Reshaping a Minibinder Against a Putative Pre-16S rRNA Nuclease

The target was a putative pre-16S rRNA nuclease from Alphaproteobacteria. Its binding site ran from a group of strands and an adjoining loop onto neighboring helices, and it mixed nonpolar, polar and charged side chains.

The target sequence was: MPICKPNELINLISSSQRLLGLDLGSKTIGISLSDSQHVVASPITTIKRSKFRSDANIIIQLILENDIGGLVIGLPKNMDGTEGPRCQSTRQFAKSFLEIHELPITFWDERLTTAEVERILIQEADMSRKRRGKIIDKMAAGVILQSFLNYHKSYSIL

The starting binder, with 72 residues and two helices facing the site, was: MITRRELQRRHFRLQFEQRLRNPDLSEEDFLDKARVQLRISFRAYFGRPIGRRELKRVFREFRREARRLLRR

Folding the sequences together gives this model.
Amino acid sequence: MPICKPNELINLISSSQRLLGLDLGSKTIGISLSDSQHVVASPITTIKRSKFRSDANIIIQLILENDIGGLVIGLPKNMDGTEGPRCQSTRQFAKSFLEIHELPITFWDERLTTAEVERILIQEADMSRKRRGKIIDKMAAGVILQSFLNYHKSYSIL
Amino acid sequence: MITRRELQRRHFRLQFEQRLRNPDLSEEDFLDKARVQLRISFRAYFGRPIGRRELKRVFREFRREARRLLRR
């Protein structure tokens, strides 16, 4: 049950537990946190990647400190919907993490998340292309998690 | 369903937690990220963008409160 579908995740955790979002990059791991009612998300920190065990221990400490019931990990699919080496890496990270600390994990398709946010930045903030790139990179983990929360809200209401 | 004020309050609580975890992050970078995330969360929840005037007012109050609590 640890790896689950997006529509299963919140049903597997306590109603008061929060979620942690992960953006697994080559040099960094972006981390975001939800509120306890799963309405809002925001980036909280970025790990400079080193050894897996060290990185995992930082994440585990965040899980314990914030009463985290589950992880939402960005899945960097190709634009045609196929999975490449980055997705394989992401799935392996999740498997390795579960060997150290068990909790529900779901993957979230990053393709739609990035496009939606870029549209918002263009339409609402009138933001230049260069600045959008910098903001999106810094916001990736928060965007991943907020997109998942919005999916959950829509699924649960309708 | 929560009100605009309640969503904003929850958003600010998360931003405050981020600030405490990253004290070396510049105030301007922190505020830029917080504004972008509020736009995203607000639009996701209410289905419409937060108004420019409302965003400025809300963030002016957030900055003031954050400075008081962090004594900066």

All structures and effects described here were predicted by computer, and none was measured. Each round applied one or more swaps to the best design so far, and only improvements were carried forward.

Round 1 tried E17N/S41W. Binder Glu17, in the first helix, formed a salt bridge with target Arg18, and binder Ser41, in the second, hydrogen-bonded to target Gln146. When modeled, the pair appeared to impair binding severely. No reliable pose emerged, so a lost charge pair and crowding by tryptophan were only possible explanations.

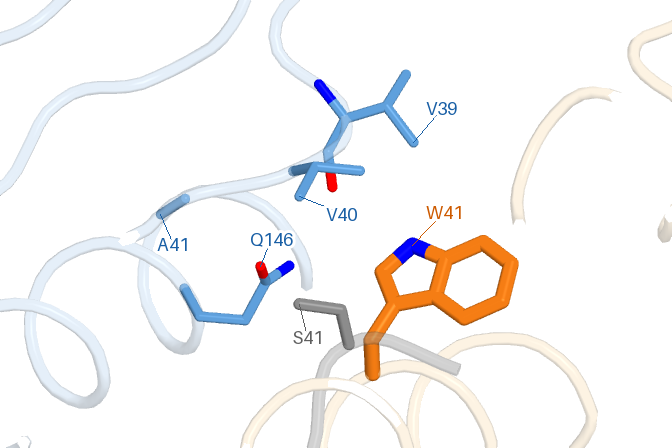
S41W is shown near target Val39, Val40, Ala41 and Gln146, with the old side chain gray, the new one orange and target residues blue. Here and below, any dashes link polar atoms that lie close in one sampled model; some don't hold up in repeat predictions, and the text doesn't count them.

Round 2 tried N22S/Y45D. The binder's loop residue Asn22 hydrogen-bonded to the backbone of target Ile44, while its second-helix Tyr45 lay against target Val39 and Lys153. In simulations, the variant bound far less favorably than the starting design. Its pose was too uncertain to read, though a small, charged aspartate would plausibly be a poor substitute for a ring beside valine.

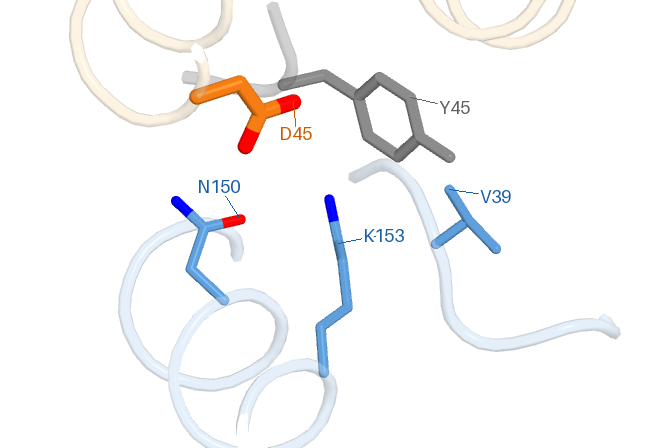
Y45D is shown with target Val39, Asn150 and Lys153.

Round 3 made L7I/R21V in the first helix, where binder Leu7 touched target Val40 and binder Arg21 hydrogen-bonded to target Asn66. With these swaps applied, binding was expected to weaken greatly. Again the binder could not be placed with confidence. Both new side chains branch close to the backbone, which may have strained the helix.

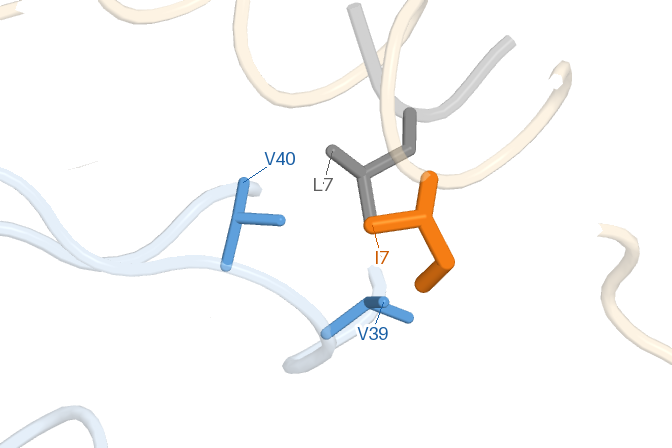
L7I is shown with target Val39 and Val40.

Round 4 tried S41N alone, replacing the binder serine that bonded to target Gln146. Bearing this swap, the binder was predicted to bind more strongly, and it became the best design so far. Its Asn41 rested against target Val40 and Gln146 and hydrogen-bonded to the backbone of target Ala41. The amide probably reached a partner too distant for serine, without the bulk of tryptophan. Elsewhere, binder Asp29 paired with target Arg131, and binder Arg35 took over from Arg43 in pairing with target Glu124.

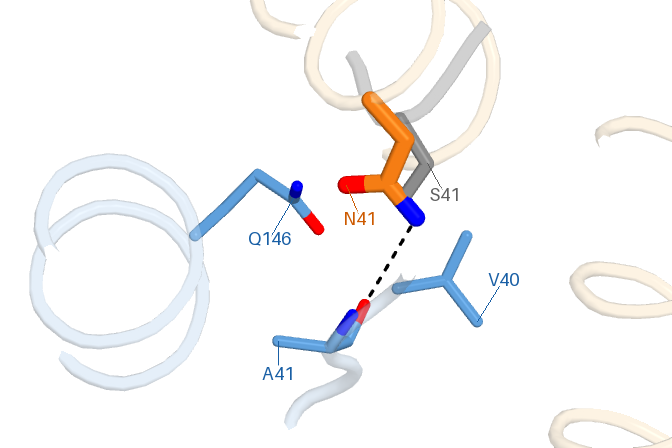
S41N is shown with target Val40, Ala41 and Gln146.

Round 5 tried R10K in the first helix. Binder Arg10 hydrogen-bonded to target Gln37 and touched target Val39. Against the best design so far, the variant roughly tied on predicted affinity and was not kept. Lysine preserved those partners and formed a salt bridge with target Asp35, suggesting that either long, positive side chain could serve.

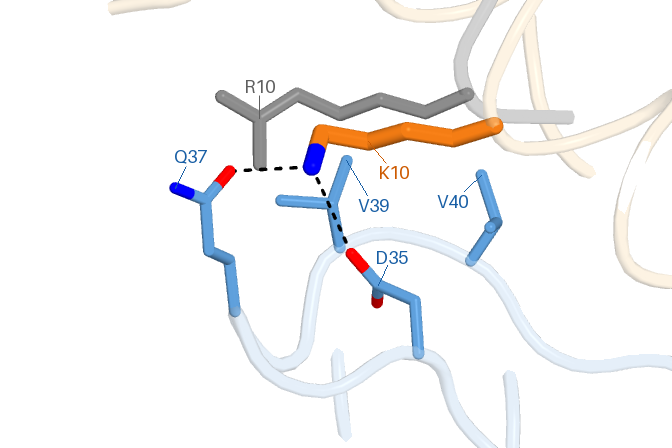
R10K is shown with target Asp35, Gln37, Val39 and Val40.

Round 6 tried R39E in the second helix. Binder Arg39 lay along target Ile120, hydrogen-bonded to target Gln123 and paired with target Glu124. Modeling suggested that the binder lost affinity. The glutamate still touched Ile120 but brought its negative charge close to Glu124, which also lost its salt bridge to binder Arg35. Repulsion in place of attraction was the likely cause.

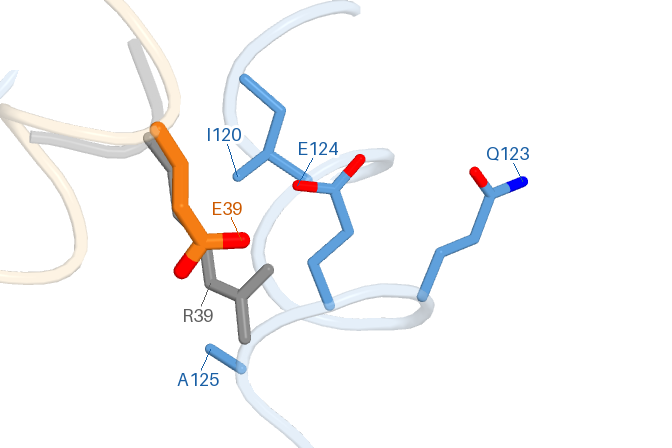
R39E is shown with target Ile120, Gln123, Glu124 and Ala125.

Round 7 tried R10F/A44V, changing binder Arg10, beside target Gln37 and Val39, and binder Ala44, against target Asn150. The modeled pair appeared to leave binding about the same. Phenylalanine gave up the hydrogen bond to Gln37 but reached target Val40, while valine added contact with target Gln146. New packing may have offset the polar loss.

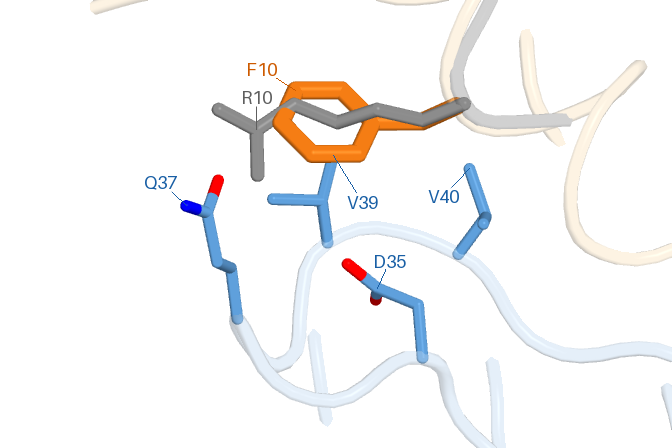
R10F is shown with target Asp35, Gln37, Val39 and Val40.

Round 8 made E28R early in the second helix, where binder Glu28 only grazed target Arg131. In simulations, the variant bound about as favorably as the best design so far. Two positive charges now stood close together, but flexible side chains at the rim could perhaps ease the repulsion by facing water.

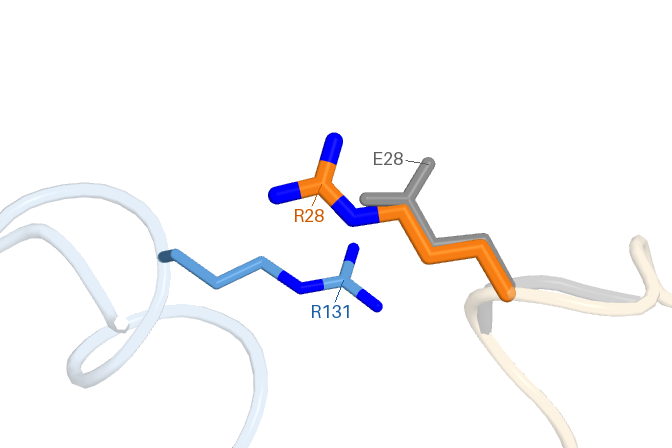
E28R is shown with target Arg131.

Round 9 tried L14I/R43F. Binder Leu14 nestled among target Leu33, Ser34, Val40, Ala41 and Ser42, and binder Arg43 touched target Ile120 near the like charge of target Arg119. With both applied, binding was expected to weaken. Isoleucine gained target Asp35 but lost Leu33 and Ala41, while phenylalanine stayed on Ile120. A poorer fit against the strands may have outweighed the relief from repulsion, although neither swap was tested alone.

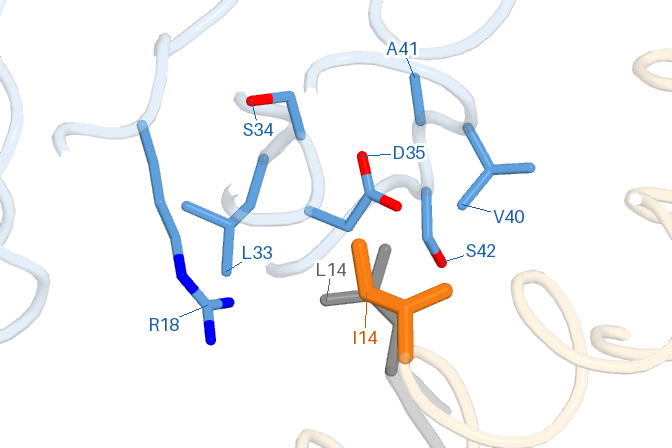
L14I is shown with target Leu33, Ser34, Asp35, Val40, Ala41 and Ser42.

Round 10 tried D32L in the second helix, where binder Asp32 formed a salt bridge with target Arg131. Bearing leucine, the binder was predicted to bind with much the same strength. The new side chain met target Met127 and Ile135, and binder Glu28 paired with Arg131, which probably compensated for the missing aspartate.

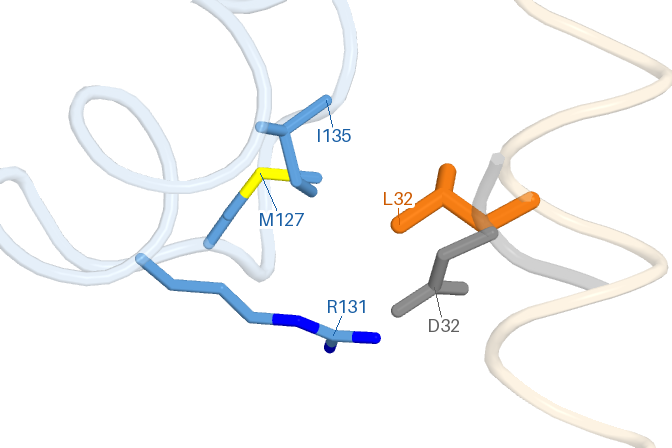
D32L is shown with target Met127, Arg131 and Ile135.

Round 11 tried P49A in a binder loop, where the proline merely brushed target Gln123. The variant approximately tied with the best design so far on computed affinity. Alanine made equally little contact, suggesting that this position contributed little.

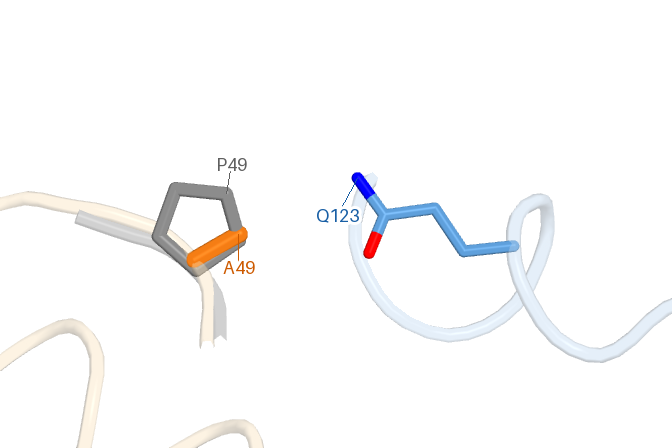
P49A is shown with target Gln123.

Round 12 made K33Q/R43E in the second helix. Binder Lys33 touched target Met139 and hydrogen-bonded to the target's Ser42 and Pro43 backbone, while binder Arg43 lay on target Ile120 near Arg119. Modeling suggested that the binder gained affinity, and both swaps were carried forward with S41N. The glutamine made only glancing contacts, whereas the glutamate formed a salt bridge with Arg119. Turning repulsion into attraction was a plausible reason, though the two effects were not separated.

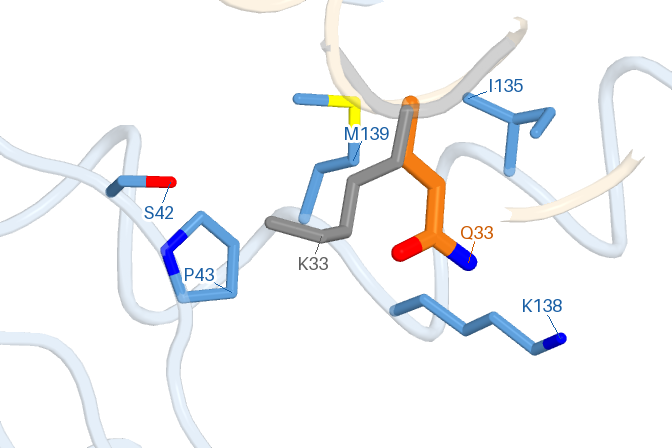
K33Q is shown with target Ser42, Pro43, Ile135, Lys138 and Met139.

Round 13 tried R10N/N22L. Binder Arg10 now paired with target Asp35 and bonded to target Gln37, and binder Asn22 still held the backbone of target Ile44. When modeled, these swaps appeared to impair binding. The new asparagine hydrogen-bonded to Asp35 and Gln37, but the leucine scarcely reached Ile44. Giving up the salt bridge and the backbone bond without new packing may have explained the decline.

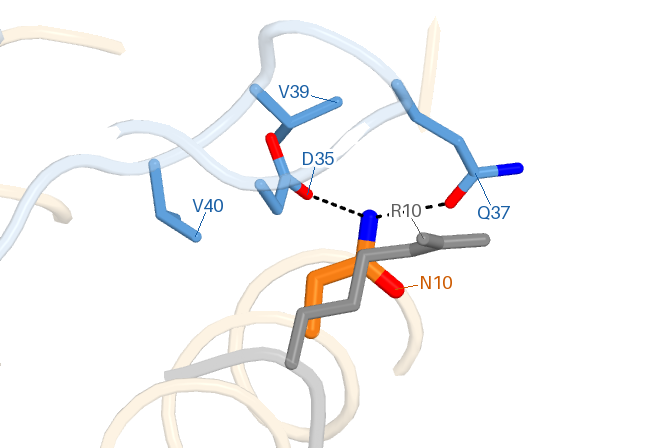
R10N is shown with target Asp35, Gln37, Val39 and Val40.

Round 14 tried L7N/Y45H. Binder Leu7 rested on target Val40, and binder Tyr45 on target Val39 and Lys153. In simulations, the variant bound far less favorably than the best design so far. Both replacements only skimmed the valines, and binder Gln37 lost its packing against target Ser42 and Pro43. The more polar side chains probably covered this greasy loop poorly.

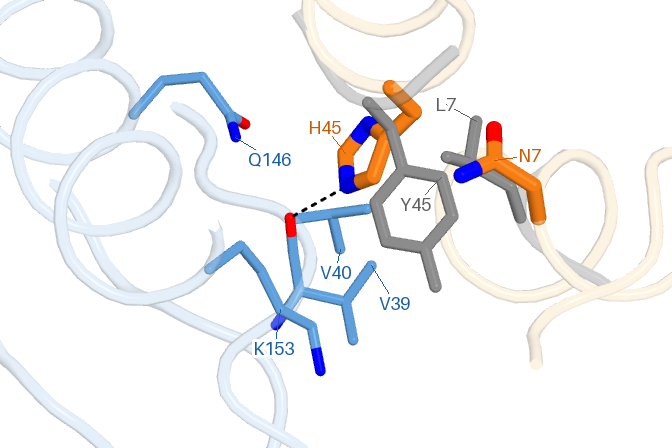
Y45H and L7N are shown with target Val39, Val40, Gln146 and Lys153.

Round 15 tried I40F/E43A. Binder Ile40 sat against target Ile120 and Val143, and binder Glu43 paired with target Arg119. With both applied, binding was expected to remain about the same. Phenylalanine spread onto target Glu116, Val117 and Gln146 as well, while alanine made no lasting contact. Broader packing may have balanced the lost salt bridge.

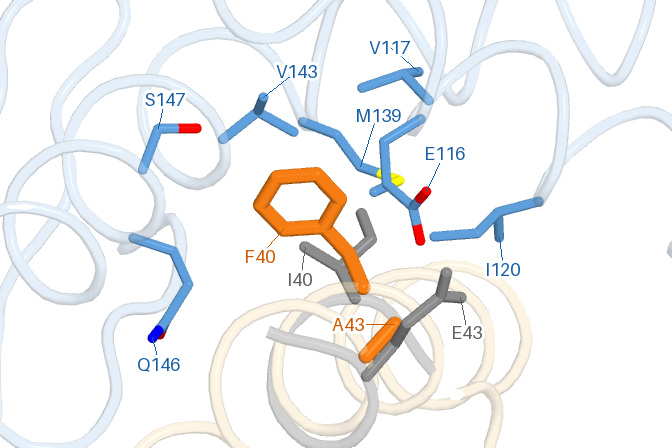
I40F and E43A are shown with target Glu116, Val117, Ile120, Val143 and Gln146.

Round 16 tried E43Y alone, again replacing the binder's partner for target Arg119. Bearing tyrosine, the binder was predicted to bind less strongly. The ring found no stable contact, supporting the inference that the charge pair was useful.

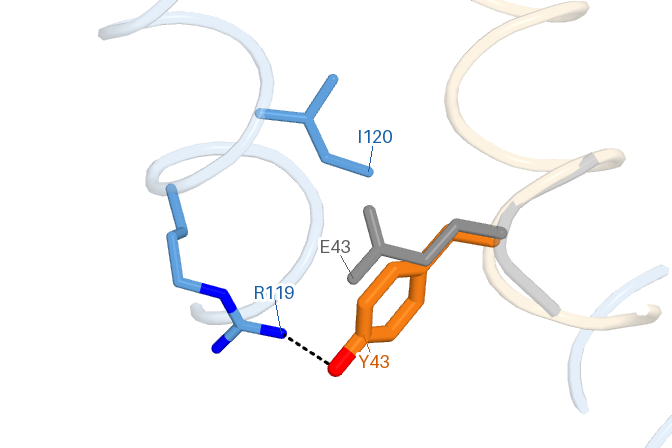
E43Y is shown with target Arg119 and Ile120.

Round 17 made R10A/Q18L in the first helix. Binder Arg10 engaged target Asp35 and Gln37, and binder Gln18 lay against target Pro43 and Ile44. The variant won on predicted affinity and became the best design so far. Alanine settled against target Val39 and Val40, leucine against Ile44, and binder Tyr45 gained a hydrogen bond to the Val39 backbone. Better matching of nonpolar surfaces may have helped, though neither swap could be credited alone. Binder Leu7 lost its packing and binder Asn22 its backbone partner, so neither contact seemed indispensable.

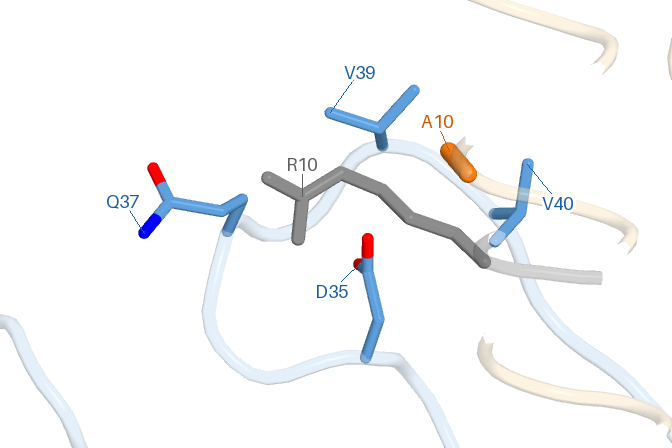
R10A is shown with target Asp35, Gln37, Val39 and Val40.

Round 18 tried H11Y/R39A. Binder His11 hardly reached target Val40, while binder Arg39 engaged target Ile120, Gln123 and Glu124. Modeling suggested a large loss of affinity. Tyrosine remained as marginal as histidine, alanine kept only faint contact, and binder Asp29 lost its salt bridge to target Arg131. Given round 6, removing the arginine was the likelier cause.

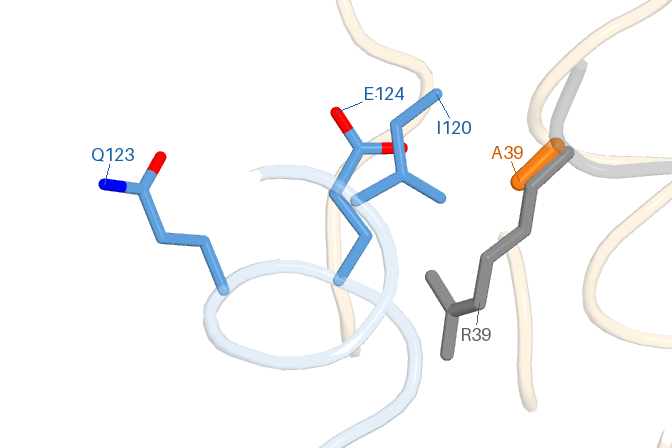
R39A is shown with target Ile120, Gln123 and Glu124.

Round 19 tried E28D. Binder Glu28 by now held target Arg131 through packing, a salt bridge and a backbone hydrogen bond. The modeled swap appeared to leave binding essentially unaffected and was not kept. The shorter aspartate retained only the backbone bond, implying, as in round 8, that this side chain mattered little.

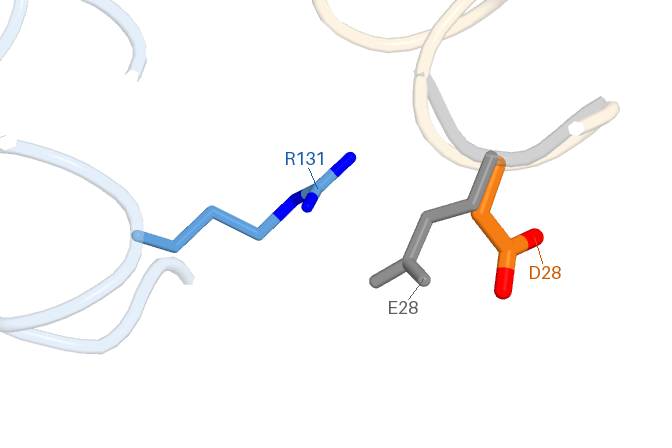
E28D is shown with target Arg131.

The best design overall carried R10A/Q18L/K33Q/S41N/R43E. It had a confidently modeled interface and was predicted to bind far better than the starting design.

Its sequence was: MITRRELQRAHFRLQFELRLRNPDLSEEDFLDQARVQLRINFEAYFGRPIGRRELKRVFREFRREARRLLRR

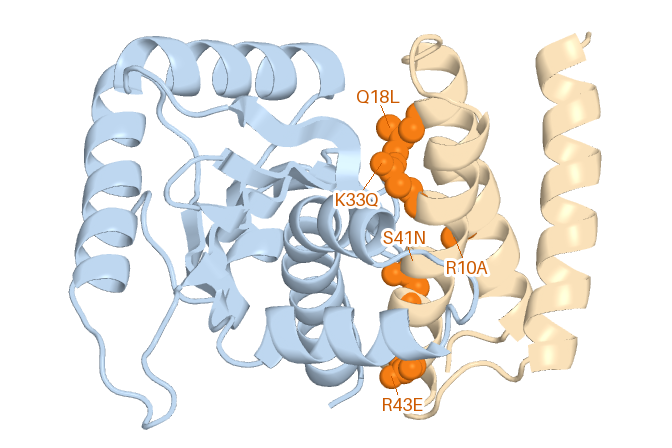
The whole final complex is shown with the target pale blue, the binder pale orange and the side chains that differ from the start as orange spheres.

Along the binder's first helix, the predictions favored nonpolar side chains facing the target's loop and strands. Binder Ala10 and Leu18, introduced together, met target Val39, Val40 and Ile44, with binder Leu14 between them. On the second helix, they favored a modest amide at position 41, near target Gln146, and keeping tyrosine at 45 against target Val39. Binder Val36, Gln37 and Ile40 covered the patch around target Met139, although the first two were never varied.

Against the target's helices, the predictions favored complementary charges, with binder Arg39 facing target Glu124 and binder Glu43 facing target Arg119. Binder positions 28, 32 and 49 tolerated the swaps tried. The clearest things to avoid were an acid at 39 and tyrosine at 43. Paired swaps also cautioned against alanine at 39, tryptophan at 41, isoleucine at 14 and smaller polar replacements for Tyr45.